# Designing a nanobody against a bacterial HIT domain protein

The nanobody in this study covers a patch of a bacterial HIT domain-containing protein made mostly of loops, bordered by helix and strand residues. The surface mixes hydrophobic side chains with charged groups and exposed backbone.

The target sequence: MSDCLFCKFVAREIVPDVVAESEHSLAFRDINPQAPTHVLVVPKRHVENAGELAKASAEELADLVLLARAAARQDGLVDGYRLVFNTGAQAGQTVFHAHLHVLGGRTMEWPPG

The starting nanobody: QVQLQESGGGLVQAGGSLRLSCAASERNISDFVLGWYRQAPGKEREFVATITRTGRTYYADSVKGRFTISRDNAKNTVYLQMNSLKPEDTAVYYCAALGTDDGDYEIYWGQGTQVTVSS

The predicted pose of the binder on its target:
């Protein structure tokens, strides 16, 4: 908990580039963006991944996705964006606090990975 | 790795002003969200101010209106202008850089500079 960087963001112990906040979630800009919009949305609850969040609280998962939608709208992404959860090291997860990537501002290519 | 070196701390009377500087080397500060944090004796380190890559600023309520964070990317330096200082501002002040290293989120800390505000 205290060693998790994203928990520190939620607690405002370390303050990132905050985009928006809801009752259960915090949205902030990725430091190394991979698209013109690259926002991370994290639950305030420390869980390792989206599946664990869903088990803990359907409401908190819904809140996370709704804040992601709000962040996309704030950046003008009315016609499309991609939401990505990376789960586990093989999928590229390096911070084990669930986070939802909001990617947009360019054409999102197929395949998705 | 970014290396951070604070300067400008010292002893000042209440109501006075100080300007802290944090010089960075090894990497450009343009790639980081930068901030100032402080730790008083017997207390946990606390947030003071942050400036984003695009220049947006955030302040702790206790310093809002008195402190100003700024960055000069050309000089690779971040500043904290501290006005109307109070004894409660006495602390070690740390510069911090939040960024990435080889794809991972990292936070880098300076060594700290002592600010002492006498009543």
């Amino acid at each position: 908990m205290s060693d998790c960087l994203f928990c520190k963001f939620v607690a405002r112990e370390i303050v990132p580039d905050v985009v928006a906040e809801s009752e259960h979630s915090l949205a902030f800009r990725d430091i190394n963006p991979q698209a013109p919009t690259h926002v991370l949305v994290v639950p305030k609850r420390h869980v390792e991944n989206a599946g664990e969040l869903a088990k803990a609280s359907a409401e908190e998962l819904a809140d996370l996705v709704l804040l992601a939608r709000a962040a996309a709208r704030q950046d003008g992404l009315v016609d499309g964006y991609r939401l990505v959860f990376n789960t586990g090291a093989q999928a590229g997860q390096t911070v084990f606090h669930a986070h939802l990537h909001v990617l947009g501002g360019r054409t999102m290519e197929w395949p998705p990975g | 790795q970014v290396q951070l070196q604070e300067s400008g701390g010292g002893l000042v009377q209440a109501g006075g002003s100080l300007r802290l500087s944090c010089a960075a080397s090894e990497r450009n500060i343009s790639d980081f969200v930068l901030g100032w944090y402080r730790q008083a004796p017997g207390k946990e380190r606390e947030f003071v101010a942050t400036i984003t890559r695009t220049g947006r600023t955030y302040y702790a309520d206790s310093v809002k209106g008195r402190f100003t964070i700024s960055r000069d990317n050309a000089k690779n330096t971040v500043y904290l202008q501290m006005n109307s200082l109070k004894p409660e501002d006495t602390a070690v002040y740390y510069c911090a850089a939040l960024g990435t290293d080889d794809g991972d989120y990292e936070i880098y800390w300076g060594q700290g500079t002592q600010v002492t505000v006498s009543s």

Residues are numbered sequentially along each chain, not by an antibody scheme. At the start, the binder's framework and CDR2 meet the target loop from Ile14 to Val18, while CDR3 reaches the target's Leu5, Phe6, Phe9, Ile31 and Leu40. All structures and outcomes here are computed predictions, not measurements. Each variant is compared with the parent sequence, meaning the best design so far.

1. What happens when Val33Tyr, Thr52His and Leu98Ile change all three CDRs at once? The variant is expected to be a much weaker binder. In the parent sequence, Val33 grazes the target's Val15 and Ile31, Thr52 rests on its Asp17, and Leu98 lies against its Phe9, Pro16 and Ile31. The variant cannot be placed reliably on the target, and no single substitution can be blamed from this result.

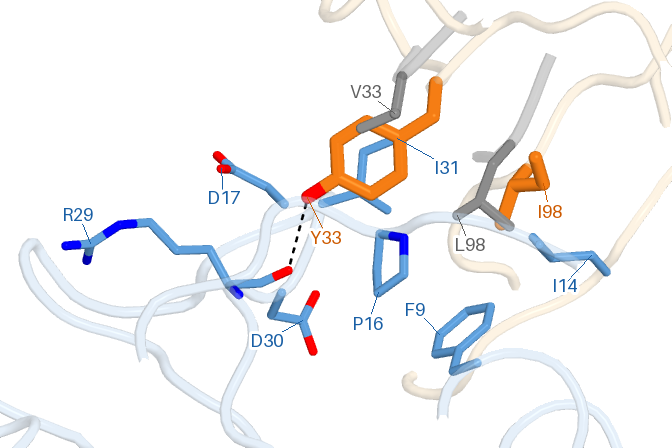
Leu98Ile and Val33Tyr near the target's Phe9, Pro16 and Ile31, with old side chains in gray, new ones in orange and target residues in blue. Here and below, any dashes link polar atoms that lie close in one sampled model; the description keeps to bonds found in a majority of the models.

2. How does Gly99Phe in CDR3 fare? It brings a large predicted loss. The glycine only brushes the target's Ile31, and with phenylalanine no dependable binding arrangement emerges. The loop may need glycine's small size or its unusual backbone freedom.

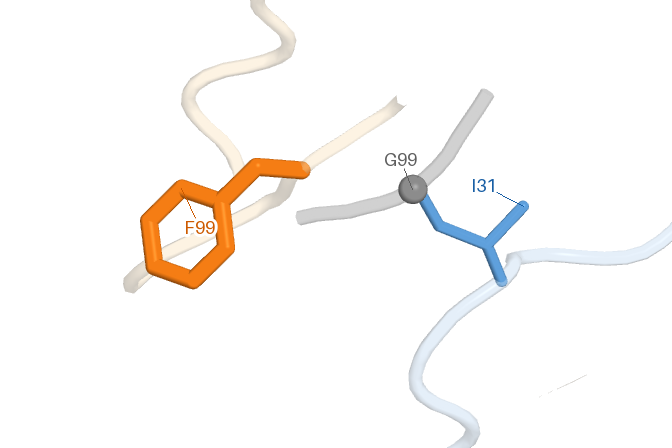
Gly99Phe beside the target's Ile31.

3. What about Val33Leu, Arg56Thr and Gly99Lys together? They are expected to reduce affinity sharply. The variant gives up CDR2's Arg56, which forms a salt bridge with the target's Asp17 and a hydrogen bond to its Val18 backbone, and enlarges two residues that skim its Ile31. The new complex is too uncertain to separate these effects.

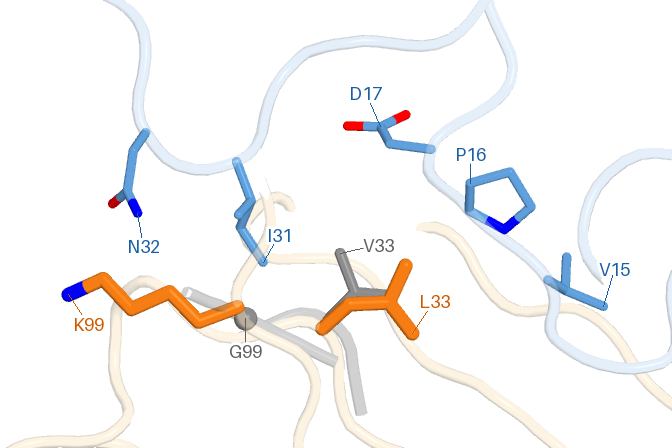
Val33Leu and Gly99Lys with the target's Val15, Ile31 and Asn32.

4. Does Thr50Trp in CDR2 make a difference? Yes, the result is expected to be a far weaker binder. Threonine sits against the target's Val15, as does the binder's Phe47. No trustworthy placement is found with tryptophan, which suggests that its double ring is too big for this space.

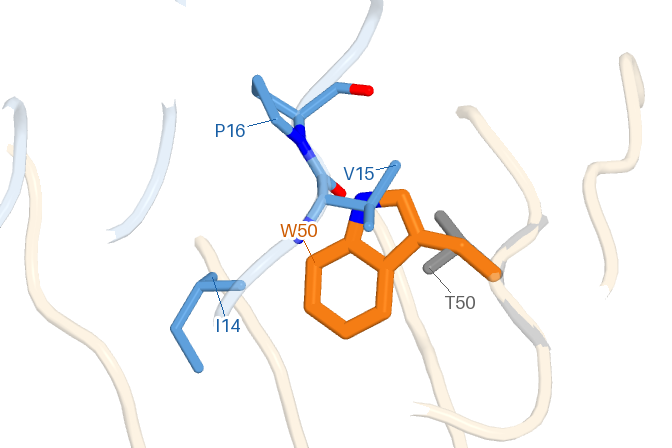
Thr50Trp, laid onto the earlier design's pose, near the target's Ile14, Val15 and Pro16.

5. What does Tyr58Gln do in CDR2? Predicted affinity stays about level, and the parent sequence is kept. Tyrosine leans on the target's Val15 and hydrogen-bonds to its Val18 backbone, whereas glutamine bonds to its Pro16 backbone. One way of holding the loop apparently substitutes for the other.

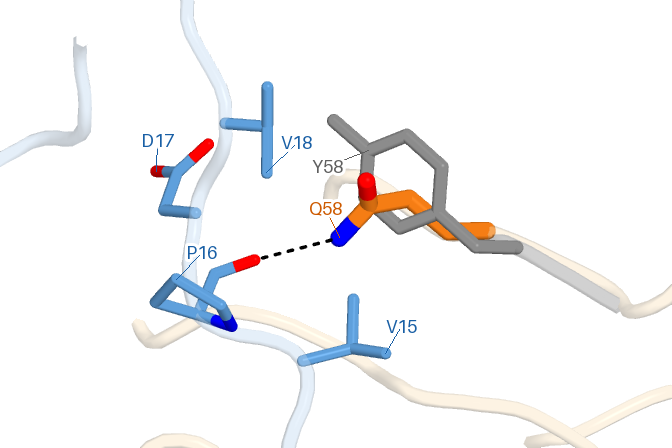
Tyr58Gln alongside target residues Val15 to Val18.

6. How does the binder respond to Thr50Met? The predicted loss is large. Threonine's contact with the target's Val15 gives way to a complex that cannot be modelled with confidence. Methionine is flexible and much slimmer than tryptophan, so this position seems to need a short side chain.

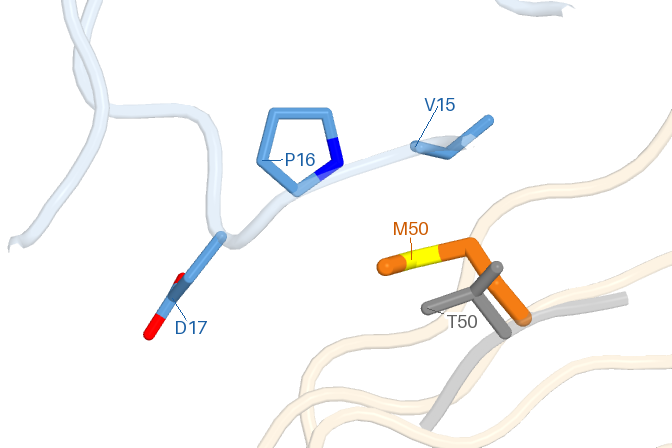
Thr50Met next to the target's Val15, Pro16 and Asp17.

7. What is the effect of Thr52His alone? It is expected to reduce affinity greatly. Threonine fits against the target's Asp17, while the histidine variant has no well-defined position on the target, perhaps because the ring crowds that aspartate. This substitution could be enough to account for the first variant's result.

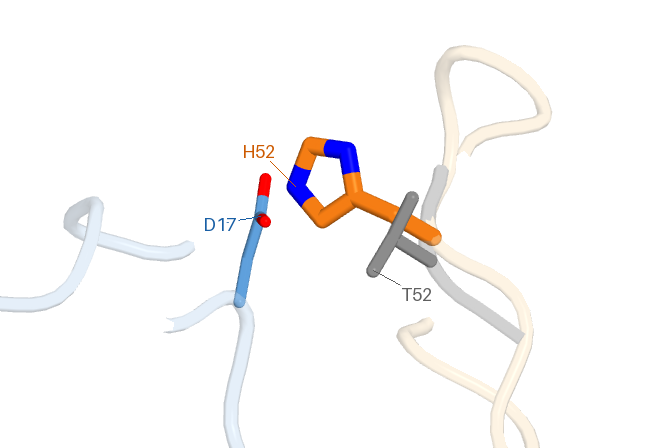
Thr52His beside the target's Asp17.

8. Where does Arg53Ser in CDR2 lead? It leads to a predicted loss, though a less severe one. Arginine donates a hydrogen bond to the backbone of the target's Ile31. Serine is probably too short to reach that far, but the variant's structure is too uncertain to confirm this.

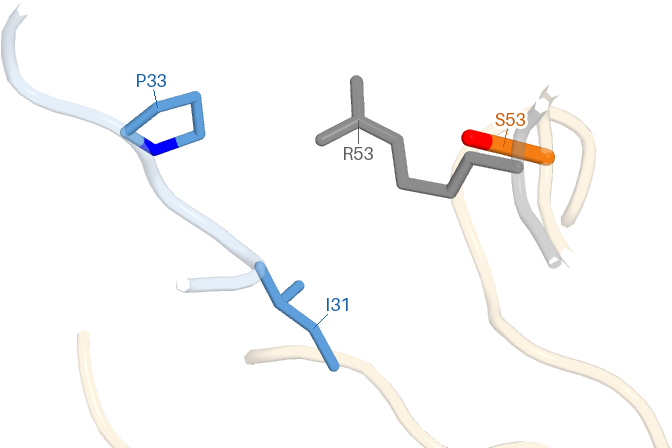
Arg53Ser near the target's Ile31 and Pro33.

9. Does trimming one carbon with Ile107Val in CDR3 matter? It is expected to enhance affinity, and the variant becomes the parent sequence. Both side chains rest on the target's Ile14. Elsewhere, the binder's Thr100 gains a hydrogen bond to the target's Asn32, and the binder's Arg56 loses its bond to the target's Val18 backbone. The smaller residue may let the interface settle differently, though the local contact does not explain the gain.

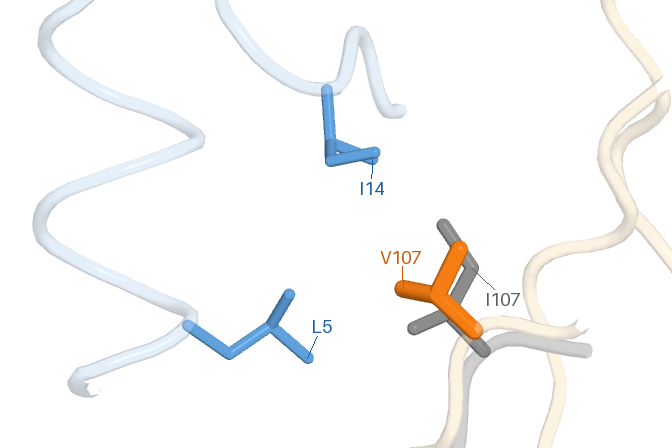
Ile107Val with the target's Leu5 and Ile14.

10. How does Tyr58Gln behave in this new background? Again, little change in affinity is predicted, and it is not adopted. Here tyrosine hydrogen-bonds to the target's Asp17 and Val18 backbone. Glutamine trades those for a bond to the target's Pro16 backbone, seemingly an even exchange.

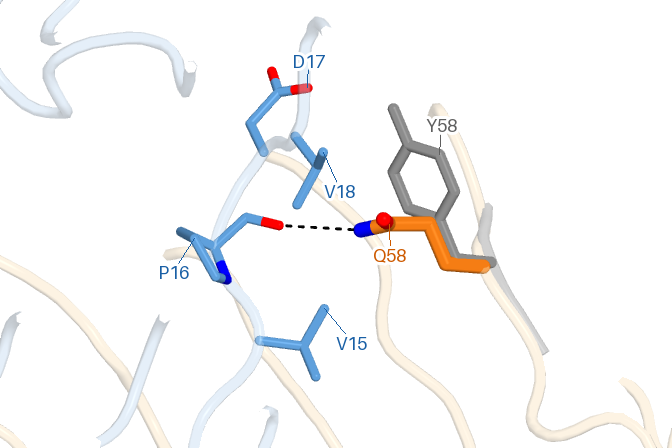
Tyr58Gln near the target's Pro16, Asp17 and Val18.

11. What comes of Tyr105Trp in CDR3? This variant is expected to be a much stronger binder, and it is carried forward. In the parent sequence, tyrosine touches the target's Leu5, Phe9 and Ile31 and hydrogen-bonds to the Ile31 backbone. Tryptophan loses that bond but keeps the packing and extends it to the target's Phe6, Phe28, Asp30 and Leu40. The broader ring probably fills this largely hydrophobic pocket more completely, shielding more of it from water.

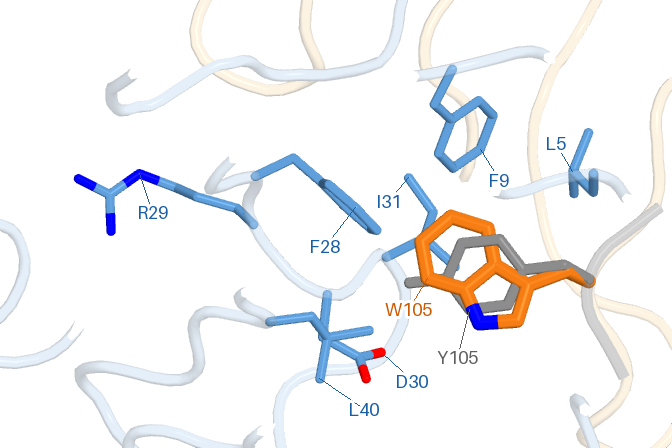
Tyr105Trp among the target's Leu5, Phe9, Phe28, Asp30, Ile31 and Leu40.

12. What does Thr52Ser change? Expected affinity is essentially the same, so the parent sequence stands. Serine keeps threonine's contact with the target's Asp17, and the binder's Leu98 picks up the target's Ile14. Threonine's methyl group appears dispensable.

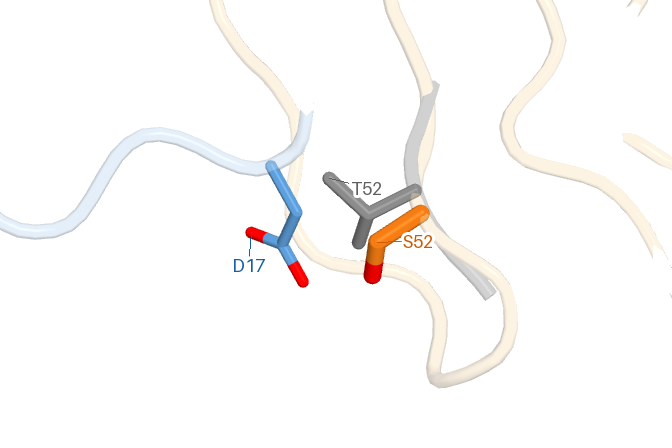
Thr52Ser beside the target's Asp17.

13. How do Thr52Ser, Tyr58Gln and Thr100Tyr work as a set? They give a predicted gain, and all three enter the parent sequence. Ser52 stays against the target's Asp17. Gln58 keeps tyrosine's hydrogen bond to the target's Val18 backbone, packs against that residue and adds a bond to the Pro16 backbone. In CDR3, Tyr100 covers the target's Asn32 as well as the Ile31 that threonine touched. Meanwhile, the binder's Arg53 exchanges its bond to the target's Ile31 backbone for contact with Pro33, and Leu98 reaches the target's Ile14. Tyr100 is a tempting explanation, since the other substitutions were neutral earlier, but it is not tested alone.

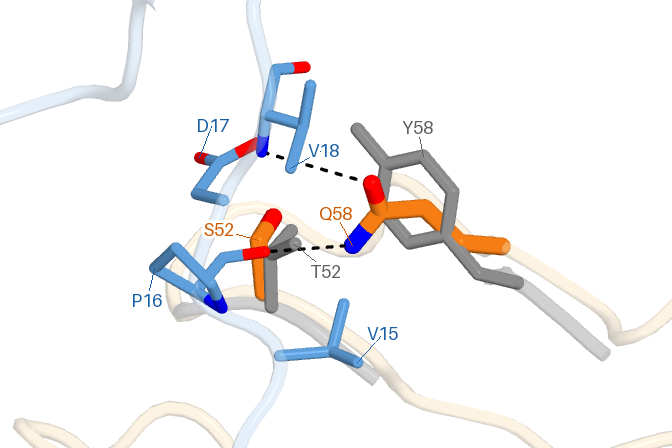
Tyr58Gln and Thr52Ser along target residues Val15 to Val18.

14. What follows from Arg56Leu, Leu98Tyr and Gly103Thr? Together they are expected to reduce affinity substantially. Leu56 cannot form the salt bridge to the target's Asp17, and Thr103 in CDR3 loses glycine's faint contact with the target's Thr94. Tyr98 keeps the target's Phe9 and Ile14 but swaps Pro16 for Ile31. The binder's Ser52 and Trp105 also lose the target's Asp17 and Phe9, respectively, so the larger ring at 98 may be displacing its neighbors.

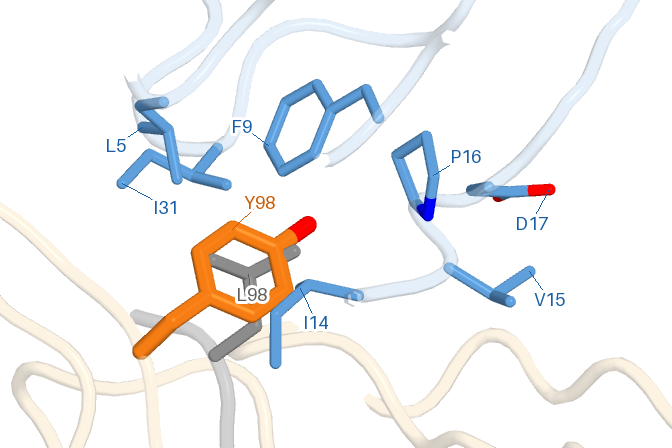
Leu98Tyr amid the target's Phe9, Ile14, Pro16 and Ile31.

15. What does Arg56Thr do by itself? Predicted affinity hardly moves, and the parent sequence retains arginine. Threonine makes no lasting contact with the target, so the salt bridge to its Asp17 disappears. However, arginine also sits near the target's positively charged Arg29, and relief from that repulsion may offset the lost attraction.

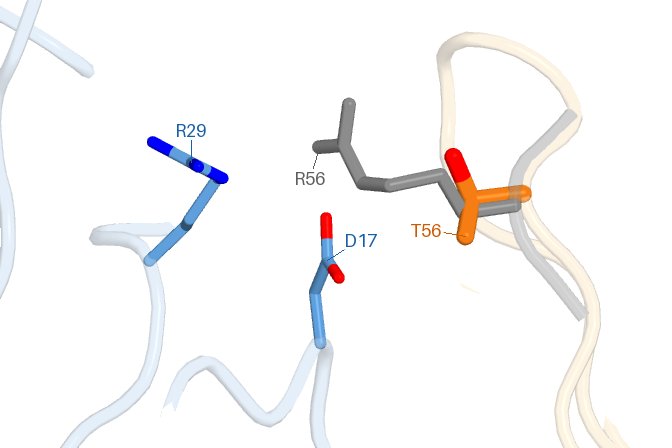
Arg56Thr with the target's Asp17 and Arg29.

16. How does the combination of Gln58Val, Leu98Tyr and Asp104Leu perform? It is expected to be a much weaker binder. Valine's side chain cannot replace glutamine's hydrogen bonds to the target backbone, while CDR3 position 104 only skims the target's Thr94 with either residue. Tyr98 keeps leucine's partners and adds the target's Ile31, yet Ser52 loses the target's Asp17 and Trp105 its Phe28. Both variants carrying Tyr98 disturb these binder residues, which casts suspicion on it without isolating it.

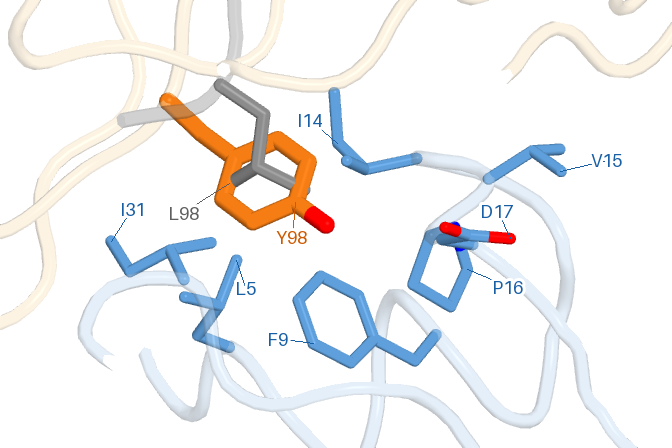
Leu98Tyr near the target's Leu5, Phe9, Ile14, Pro16 and Ile31.

17. What happens when Asn28Pro and Asp31Asn in CDR1 accompany Arg53Ser? No real change in affinity is expected, and none is kept. The binder's position 28 makes no steady contact before or after, and its position 31 continues to graze the target's Ile31. Ser53 gives up arginine's packing against the target's Ile31 and Pro33. Arginine may matter less than in variant 8 because its backbone hydrogen bond is already gone, although the CDR1 substitutions could also compensate.

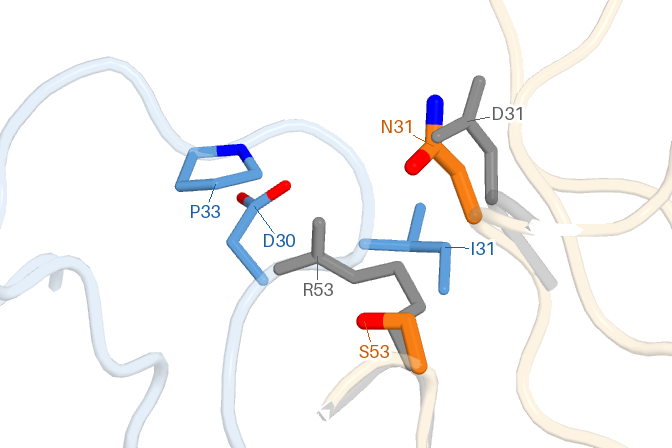
Arg53Ser and Asp31Asn near the target's Asp30, Ile31 and Pro33.

18. What does Gly99Tyr do to CDR3? It produces a large predicted loss. Tyrosine presses against the target's Ile31, which glycine scarcely reaches, but the surrounding contacts shift. The binder's Tyr100 leaves the target's Asn32 for Phe9, Phe28 and the Arg29 backbone, while Trp105 loses the target's Phe6 and Arg53 its Pro33. As with phenylalanine and perhaps lysine, a side chain here probably distorts the loop at a cost that new contacts cannot repay.

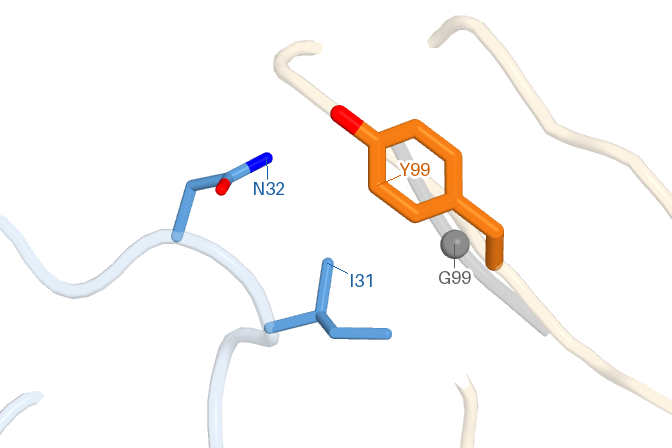
Gly99Tyr beside the target's Ile31 and Asn32.

The best design overall is variant 13, which carries Thr52Ser, Tyr58Gln, Thr100Tyr, Tyr105Trp and Ile107Val. It is expected to be a much stronger binder than the starting nanobody, and its interface is modelled with confidence.

Its sequence: QVQLQESGGGLVQAGGSLRLSCAASERNISDFVLGWYRQAPGKEREFVATISRTGRTQYADSVKGRFTISRDNAKNTVYLQMNSLKPEDTAVYYCAALGYDDGDWEVYWGQGTQVTVSS

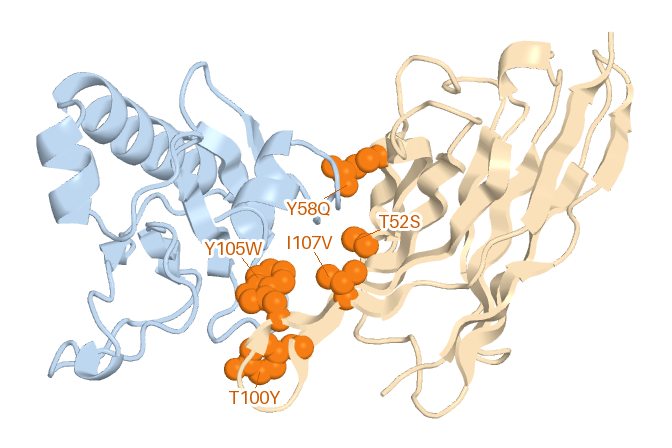
The whole final complex, with the target in pale blue, the binder in pale orange and the side chains that differ from the start as orange spheres.

What does this target want from a binder? Above all, the predictions favor a large aromatic residue at binder position 105, where tryptophan occupies the pocket lined by the target's Leu5, Phe6, Phe9, Phe28, Ile31 and Leu40. Beside it, the binder's Tyr37, Leu98, Val107 and Trp109 surround the target's Ile14, with valine preferred to isoleucine at 107, while Phe47 and Thr50 cover the target's Val15.

In CDR2, the predictions favor short hydroxyl side chains: threonine at 50, and serine or threonine at 52. Position 58 accepts tyrosine or glutamine, both able to hydrogen-bond to the target's backbone, and Tyr100 is favored in combination with Ser52 and Gln58. The Arg56 salt bridge appears optional, and the value of Arg53 seems to depend on its background.

The predictions argue against longer or bulkier residues at binder positions 50 and 52, against large replacements for Gly99 and, less certainly, against tyrosine at 98. They favor extra bulk where the target offers a pocket, and compact residues where the fit already appears close.